# Fitting a helical minibinder to a fimbrial adhesion domain

The site on this fimbrial-type adhesion domain from Enterobacteriaceae poses a mixed chemical problem. Its strands and loops place acidic side chains and exposed backbone among threonines and small nonpolar patches. A binder has to cover the nonpolar surface while finding partners for the polar groups it buries.

The target sequence is: MKMGKTALFAMIAGALTSATAFAATDLNGGSGKITFTGTVTSSACTIRTSDIDKQVDLGDVPASTINAQGHSDPVDSNIHLENCDLPNSDDGTGSPITKAEVTFSSTGVTTEDASLLSNTMTGGATGVGVRLLNGTGQNITLGDAQEITLIPDSTEQTLVFQAQMELVDGSGATPATPGAVSSHATYVLAYK

The starting 64-residue minibinder is: SSKYQARVQELLAKLAERGLLEPALDPDATAAEKRAVNAGLSDQERQMVAMLREQVERERKARQ

Co-folded model of the target and the binder:
């Protein structure tokens, strides 16, 4: 029996005609695609993208300055946290998050001081390393958590750190020599 | 937030009273000036100084 199939084809053909009417709405300029991407995280804050693979320029400092002072002038190496939602975050025990702990580590340290980053530049400066400092200007011990009290009503936080070039031999018997400096460290962030 | 702005106003008043407001907001402050500003500040106050100084630097660069 074919009459029901014929009526069905007519309804499909009528639908195609209606689709043609909708095509007339494209008269003035085409169409485009917008893609929206993002990530929903469980972290209390997001680390600023530029601080994930952070580059810190320690500047061009004469060896004579380092030899006379023991170190270069410190340069800021702050870690920025963004999109913080501290009032709605907890440490998994129901206690609110109030602190960040930053732990620095490196596979490239001097033999004289395990908290002084070694210069990894082949043929570069000798007798110098890189020292990390906390927000009060004190030396950071690599592997030790640096605890910072967060601002509870801010969606942004700035964890204050500094870095300097520094004599490996504090006695000055082995002075710094000119050359390039490159050092590396990793950091791990935990919320408390 | 209004609480954060109140904290900022209290900090700025404290620094002005110590005669340290100018170096606190100067992106080119020396290491010695930064230590003097940060002396006696809490972790939260040191963070706010760093945030304000960076904001001044961003605004300065935007005018160039």
């Amino acid at each position: 029996m074919k009459m029901g199939k014929t009526a069905l084809f007519a309804m499909i053909a009528g639908a195609l005609t209606s689709a043609t009417a909708f095509a007339a709405t494209d008269l003035n300029g085409g169409s485009g695609k917008i893609t929206f991407t993002g990530t929903v995280t469980s972290s209390a804050c997001t680390i600023r993208t530029s601080d994930i693979d952070k580059q810190v320029d320690l500047g061009d400092v004469p060896a004579s300055t380092i030899n006379a002072q023991g170190h270069s002038d410190p340069v800021d190496s702050n870690i920025h946290l963004e999109n913080c939602d501290l009032p709605n975050s907890d440490d998994g025990t129901g206690s609110p998050i109030t602190k960040a702990e930053v732990t620095f580590s490196s596979t490239g340290v001097t033999t004289e001081d395990a908290s002084l980053l070694s210069n990894t530049m082949t043929g570069g400066a000798t007798g110098v390393g890189v020292r990390l400092l906390n927000g009060t200007g004190q030396n950071i011990t690599l592997g030790d958590a640096q605890e910072i009290t967060l601002i509870p009503d801010s969606t942004e936080q700035t964890l204050v750190f500094q870095a300097q070039m520094e004599l490996v031999d504090g006695s000055g018997a082995t002075p710094a020599t000119p050359g390039a400096v490159s050092s590396h460290a990793t950091y791990v962030l935990a919320y408390k | 937030s209004s609480k954060y702005q109140a904290r900022v106003q209290e900090l700025l008043a404290k620094l002005a009273e110590r005669g340290l407001l100018e170096p606190a907001l100067d992106p080119d402050a020396t290491a010695a000036e930064k230590r003097a500003v940060n002396a006696g500040l809490s972790d939260q106050e040191r963070q706010m100084v760093a945030m304000l100084r960076e904001q001044v630097e961003r605004e300065r660069k935007a005018r160039q």

All structures and binding outcomes here come from computation, and none has been measured. Each variant is built on and compared with the baseline, the best design so far.

## Contacts around the site

What does K34S do in binder helix 3? Predicted binding is much weaker. The lysine forms a salt bridge with target D76, and the variant cannot be placed reliably on the target. Serine is short and uncharged, so losing that bridge is the likely cause.

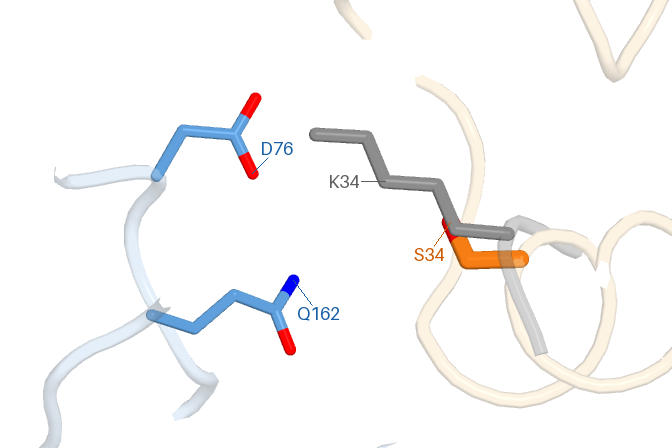
K34S, overlaid on the earlier pose near target D76 and Q162, with the old side chain gray, the new one orange and target residues blue. In every panel, a dashed line is a polar contact in that particular model; a bond that most other predictions lack is treated as absent in the text.

How does N38S/D43Q/M51R fare? It is strongly disfavored by the calculation. In the baseline, binder N38 grazes target G135, D43 packs against I148 and T149 and hydrogen-bonds to the T149 backbone, and M51 rests on E156. No dependable pose emerges, and this variant cannot separate the effects of its edits.

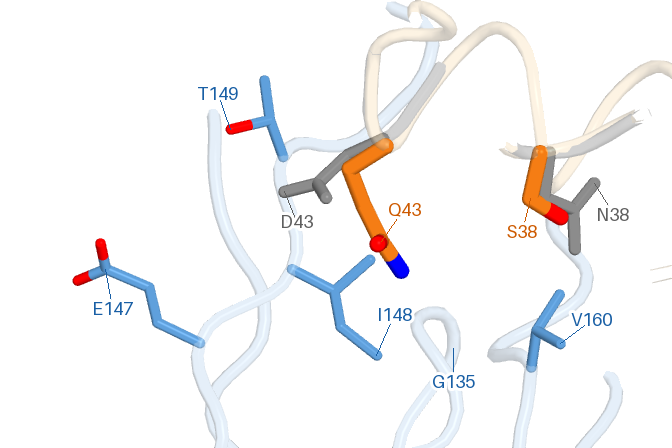
D43Q and N38S, overlaid on the earlier pose near target G135, I148 and T149.

What about M48H, in helix 4? It is predicted to impair binding severely, leaving the pose uncertain. The methionine only brushes target I151, which does little to explain so large a loss. A rigid, polar ring may sit poorly beside that nonpolar side chain.

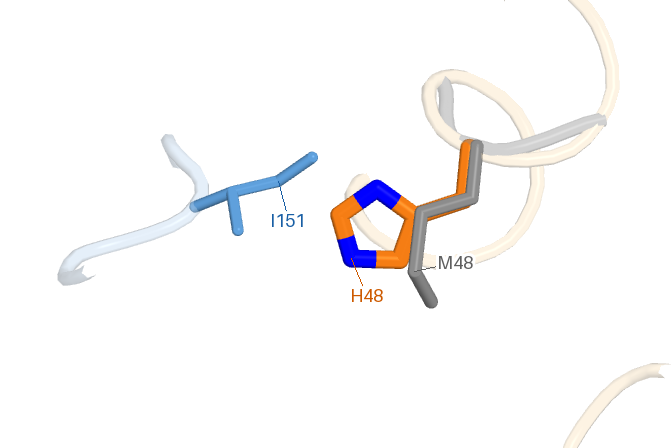
M48H, overlaid on the earlier pose beside target I151.

What follows from S1R/Y4K/D43L? Predicted binding falls sharply, and no binding mode is clear. In the baseline, binder S1 and Y4 hydrogen-bond with target D153, and Y4 also lies against I151 and S154. Lysine lacks the tyrosine's ring, and leucine cannot make the side-chain hydrogen bonds available to D43. Any of the edits could be responsible.

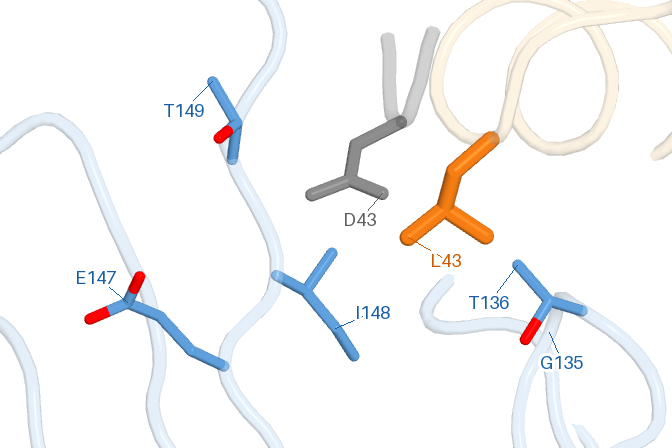
D43L, with target residues including E147, I148 and T149.

What does M51R do alone? It is predicted to diminish binding greatly. Methionine packs against target E156, so arginine might seem a natural partner, yet no trustworthy pose results. Its bulky charged tip may not fit here. This edit could by itself account for the outcome of N38S/D43Q/M51R, so the effects of N38S and D43Q remain unknown.

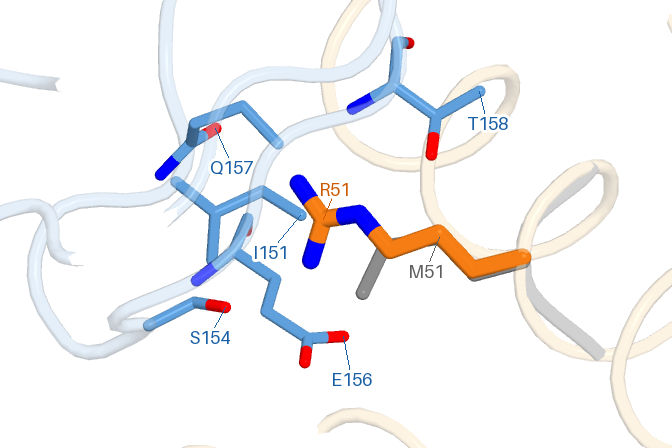
M51R, overlaid on the earlier pose near target I151, E156 and T158.

## The middle of helix 4

How does Q44D/R46T/M48D compare? Predicted binding is weaker, with no settled pose. Binder Q44 lies against target T149 and I151 and hydrogen-bonds to the L150 backbone, while R46 skims G135, T136 and V160, and M48 skims I151. The edits shorten all three side chains and add negative charge facing an acidic site. Either effect could contribute.

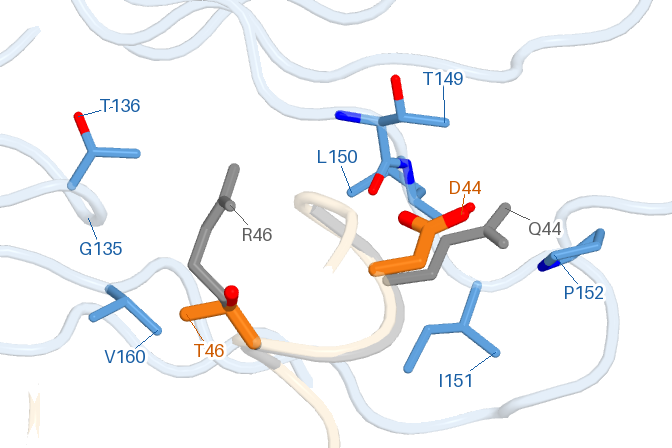
Q44D and R46T, overlaid on the earlier pose near target G135, T136, T149 and I151.

What happens with R46H? The calculation disfavors it and finds no convincing placement. Arginine makes only glancing contact with target G135, T136 and V160, so lost contacts explain little. Histidine's shorter, stiffer side chain may adapt less well to this surface.

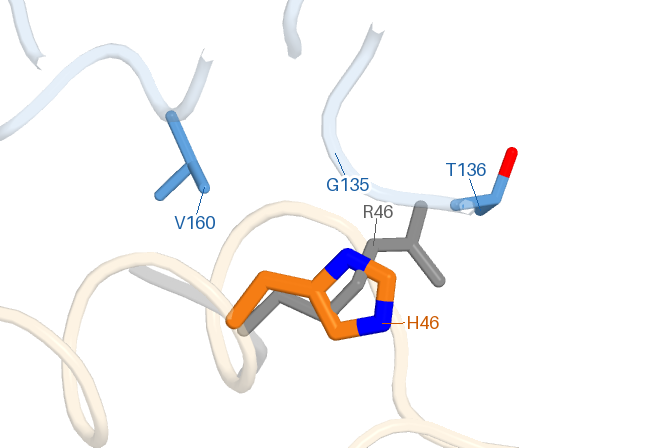
R46H, with target G135, T136 and V160.

And R46M? This edit is predicted to strengthen binding. Methionine packs against target G135 and T136, which arginine only skims, and binder N38 gains a hydrogen bond to the G135 backbone. A flexible, uncharged chain can probably settle against this loop in a way that neither arginine nor histidine can. R46M enters the baseline.

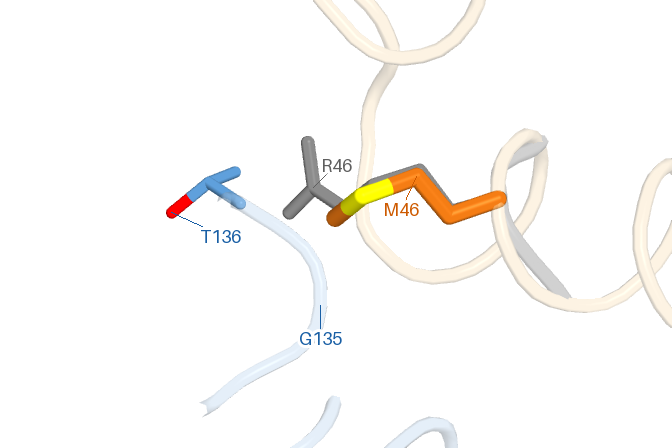
R46M, with target G135 and T136.

What is the effect of Q44E? Predicted binding is essentially unchanged, and the baseline keeps Q44. Glutamate preserves the packing against target T149 and I151 but loses the hydrogen bond to the L150 backbone. This suggests that packing matters more here than that bond.

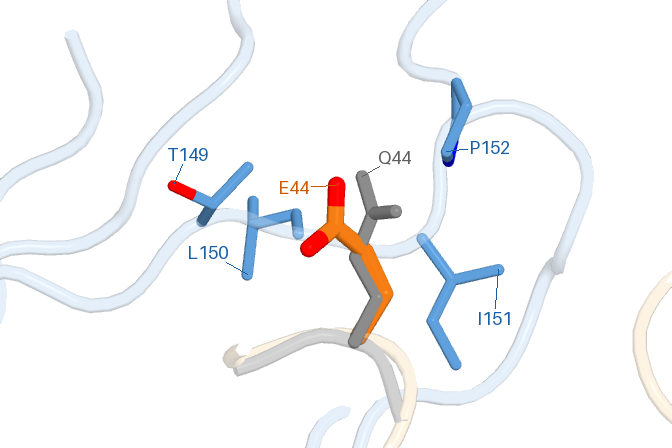
Q44E, with target T149, L150 and I151.

What does A50L bring? It is predicted to weaken binding greatly, and the complex has no reliable arrangement. Alanine sits in light contact with target N78, T158 and V160. The space may be too tight for leucine, which would push helix 4 away from its other partners.

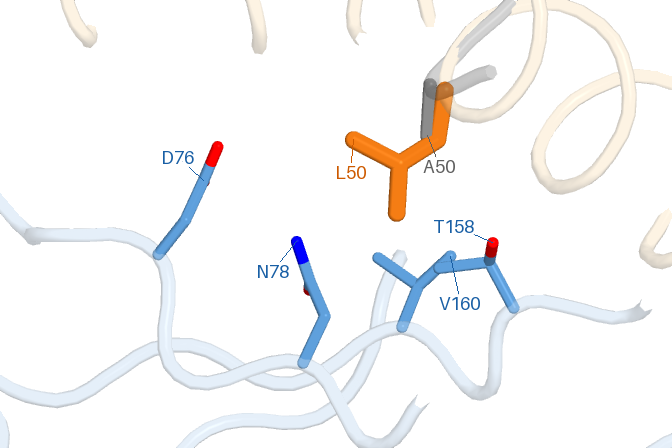
A50L, with target N78, T158 and V160.

## Helix 4 along the target's strands

How does Q44I/M51Q/V56L perform? It is predicted to improve binding. Binder I44 keeps the packing against target T149 and I151 while giving up the bond to L150. Where M51 simply rests on target E156, Q51 hydrogen-bonds to the E156 backbone and to T158, and also packs against T158. Neither valine nor leucine at position 56 touches the target consistently. The new hydrogen bonds are a plausible source of the gain, but no edit is isolated, and all three are carried forward.

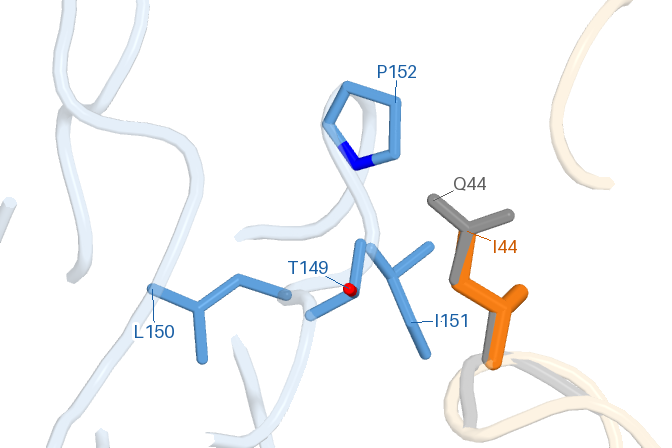
Q44I, with target T149, L150 and I151.

What comes of D43E? Predicted binding is far weaker. Glutamate retains the contacts with target I148 and T149 and adds a further hydrogen bond to T149. Elsewhere, binder M48 gains packing on target I151, and Q51 bonds to the T158 backbone.

However, binder Y4 loses its bond to target D153, A31 leaves P74, and N38 loses its bond to G135. Binder R58 also comes close to the like-charged target R48. The extra methylene seems to shift the whole binder, at a cost that outweighs the new contacts.

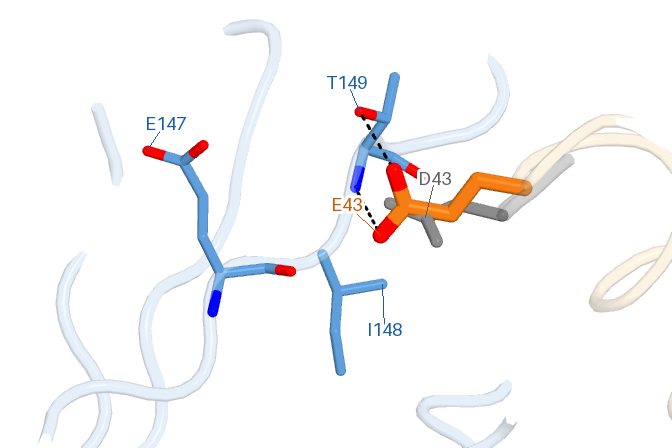
D43E, with target E147, I148 and T149.

What about E54H? It is predicted to impair binding heavily. Glutamate hydrogen-bonds to target N78 and H80 and packs against H80, whereas histidine makes no lasting contact. Binder I44 gains packing on target L150, but Y4 loses its bond to D153 and Q51 its packing on T158. The reach and hydrogen-bond acceptors of glutamate probably secure this end of the helix.

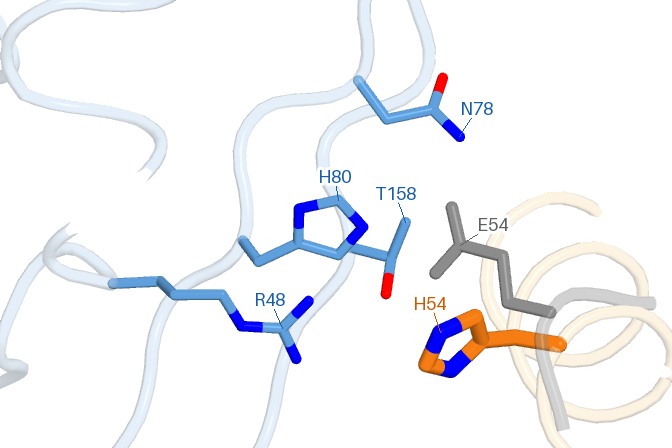
E54H, with target residues including N78, H80 and T158.

## Helices 3 and 4 beside the target's loops

What does A31G do in helix 3? It is predicted to boost binding. Alanine packs against target P74, whereas with glycine the backbones of binder G31 and A32 both hydrogen-bond to D73. Binder K34 adds packing on target D76 and R35 on G137, although Y4 loses its bond to D153. Glycine usually costs helix stability, but removing the methyl group here appears to let the helix approach the loop more closely. A31G joins the baseline.

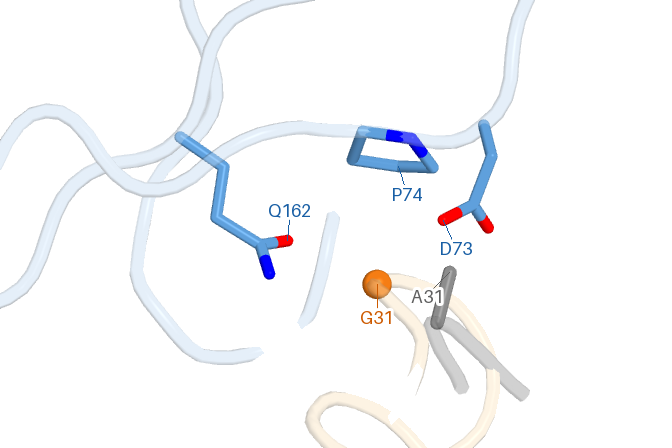
A31G, with target D73, P74 and Q162.

How does I44L compare? Predicted binding is weaker. Leucine still meets target I151 but loses T149, while binder R7 loses its packing on P152 and Q51 its hydrogen bond to T158. Glutamine, glutamate and isoleucine all touch both T149 and I151, so spanning that pair seems to matter more than being nonpolar.

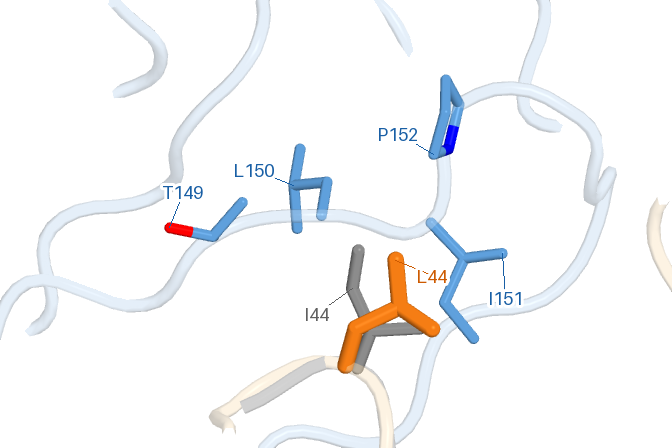
I44L, with target T149, I151 and P152.

What happens with Q51D? The calculation strongly disfavors it, and the binder adopts a different pose. Glutamine's hydrogen bonds to the target E156 backbone and T158 disappear, and aspartate finds no steady partner. It is shorter, cannot donate a side-chain hydrogen bond, and may be repelled by E156. With methionine tolerated and arginine also disfavored, this position appears to prefer a neutral side chain.

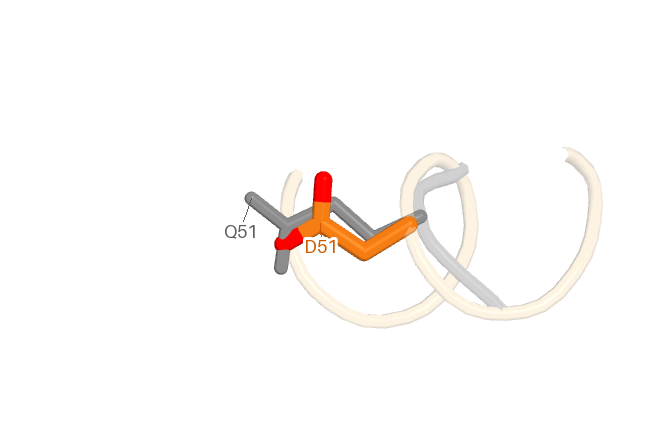
Q51D, with the old binder overlaid on the new pose and no target residue close enough to be drawn.

## What this target wants from a binder

The best design carries A31G/Q44I/R46M/M51Q/V56L. Its modelled interface is confident, and its predicted binding is far stronger than that of the starting design.

Its sequence is: SSKYQARVQELLAKLAERGLLEPALDPDATGAEKRAVNAGLSDIEMQMVAQLREQLERERKARQ

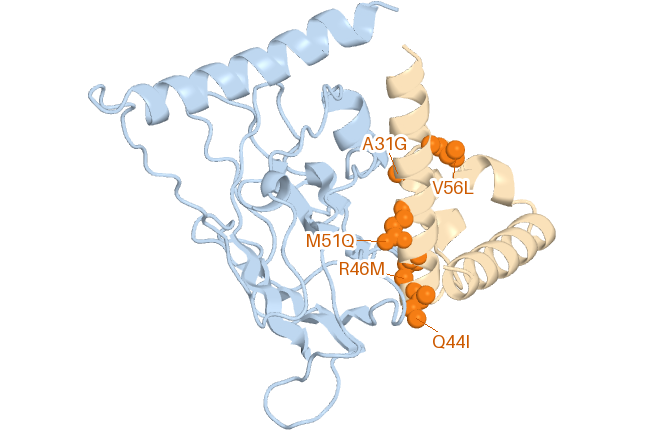
The whole final complex, with the target pale blue, the binder pale orange and the side chains that differ from the start shown as orange spheres.

The predictions favor an interface carried mainly by binder helix 4, with a short aspartate at 43 against target I148 and T149, and a side chain at 44, such as isoleucine, that spans T149 and I151. They favor flexible, nonpolar methionine at 46 against G135 and T136, small alanine at 50, and glutamate at 54 for N78 and H80. At 51, the best design uses a neutral amide to bond with the E156 backbone and T158.

In helix 3, the calculation favors glycine at 31, which lets the backbone meet target D73, and lysine at 34 to pair with D76. Binder Q47 bonds to the backbone of target T149 and T158, and R7 forms a salt bridge with D153, though neither is tested by an edit.

The predictions argue against removing the charge at 34, lengthening the acid at 43, placing leucine at 44 or 50, introducing histidine at 46, 48 or 54, and putting either charge at 51. Although the site is acidic, the models reward close fit and well-placed hydrogen bonds more consistently than positive charge.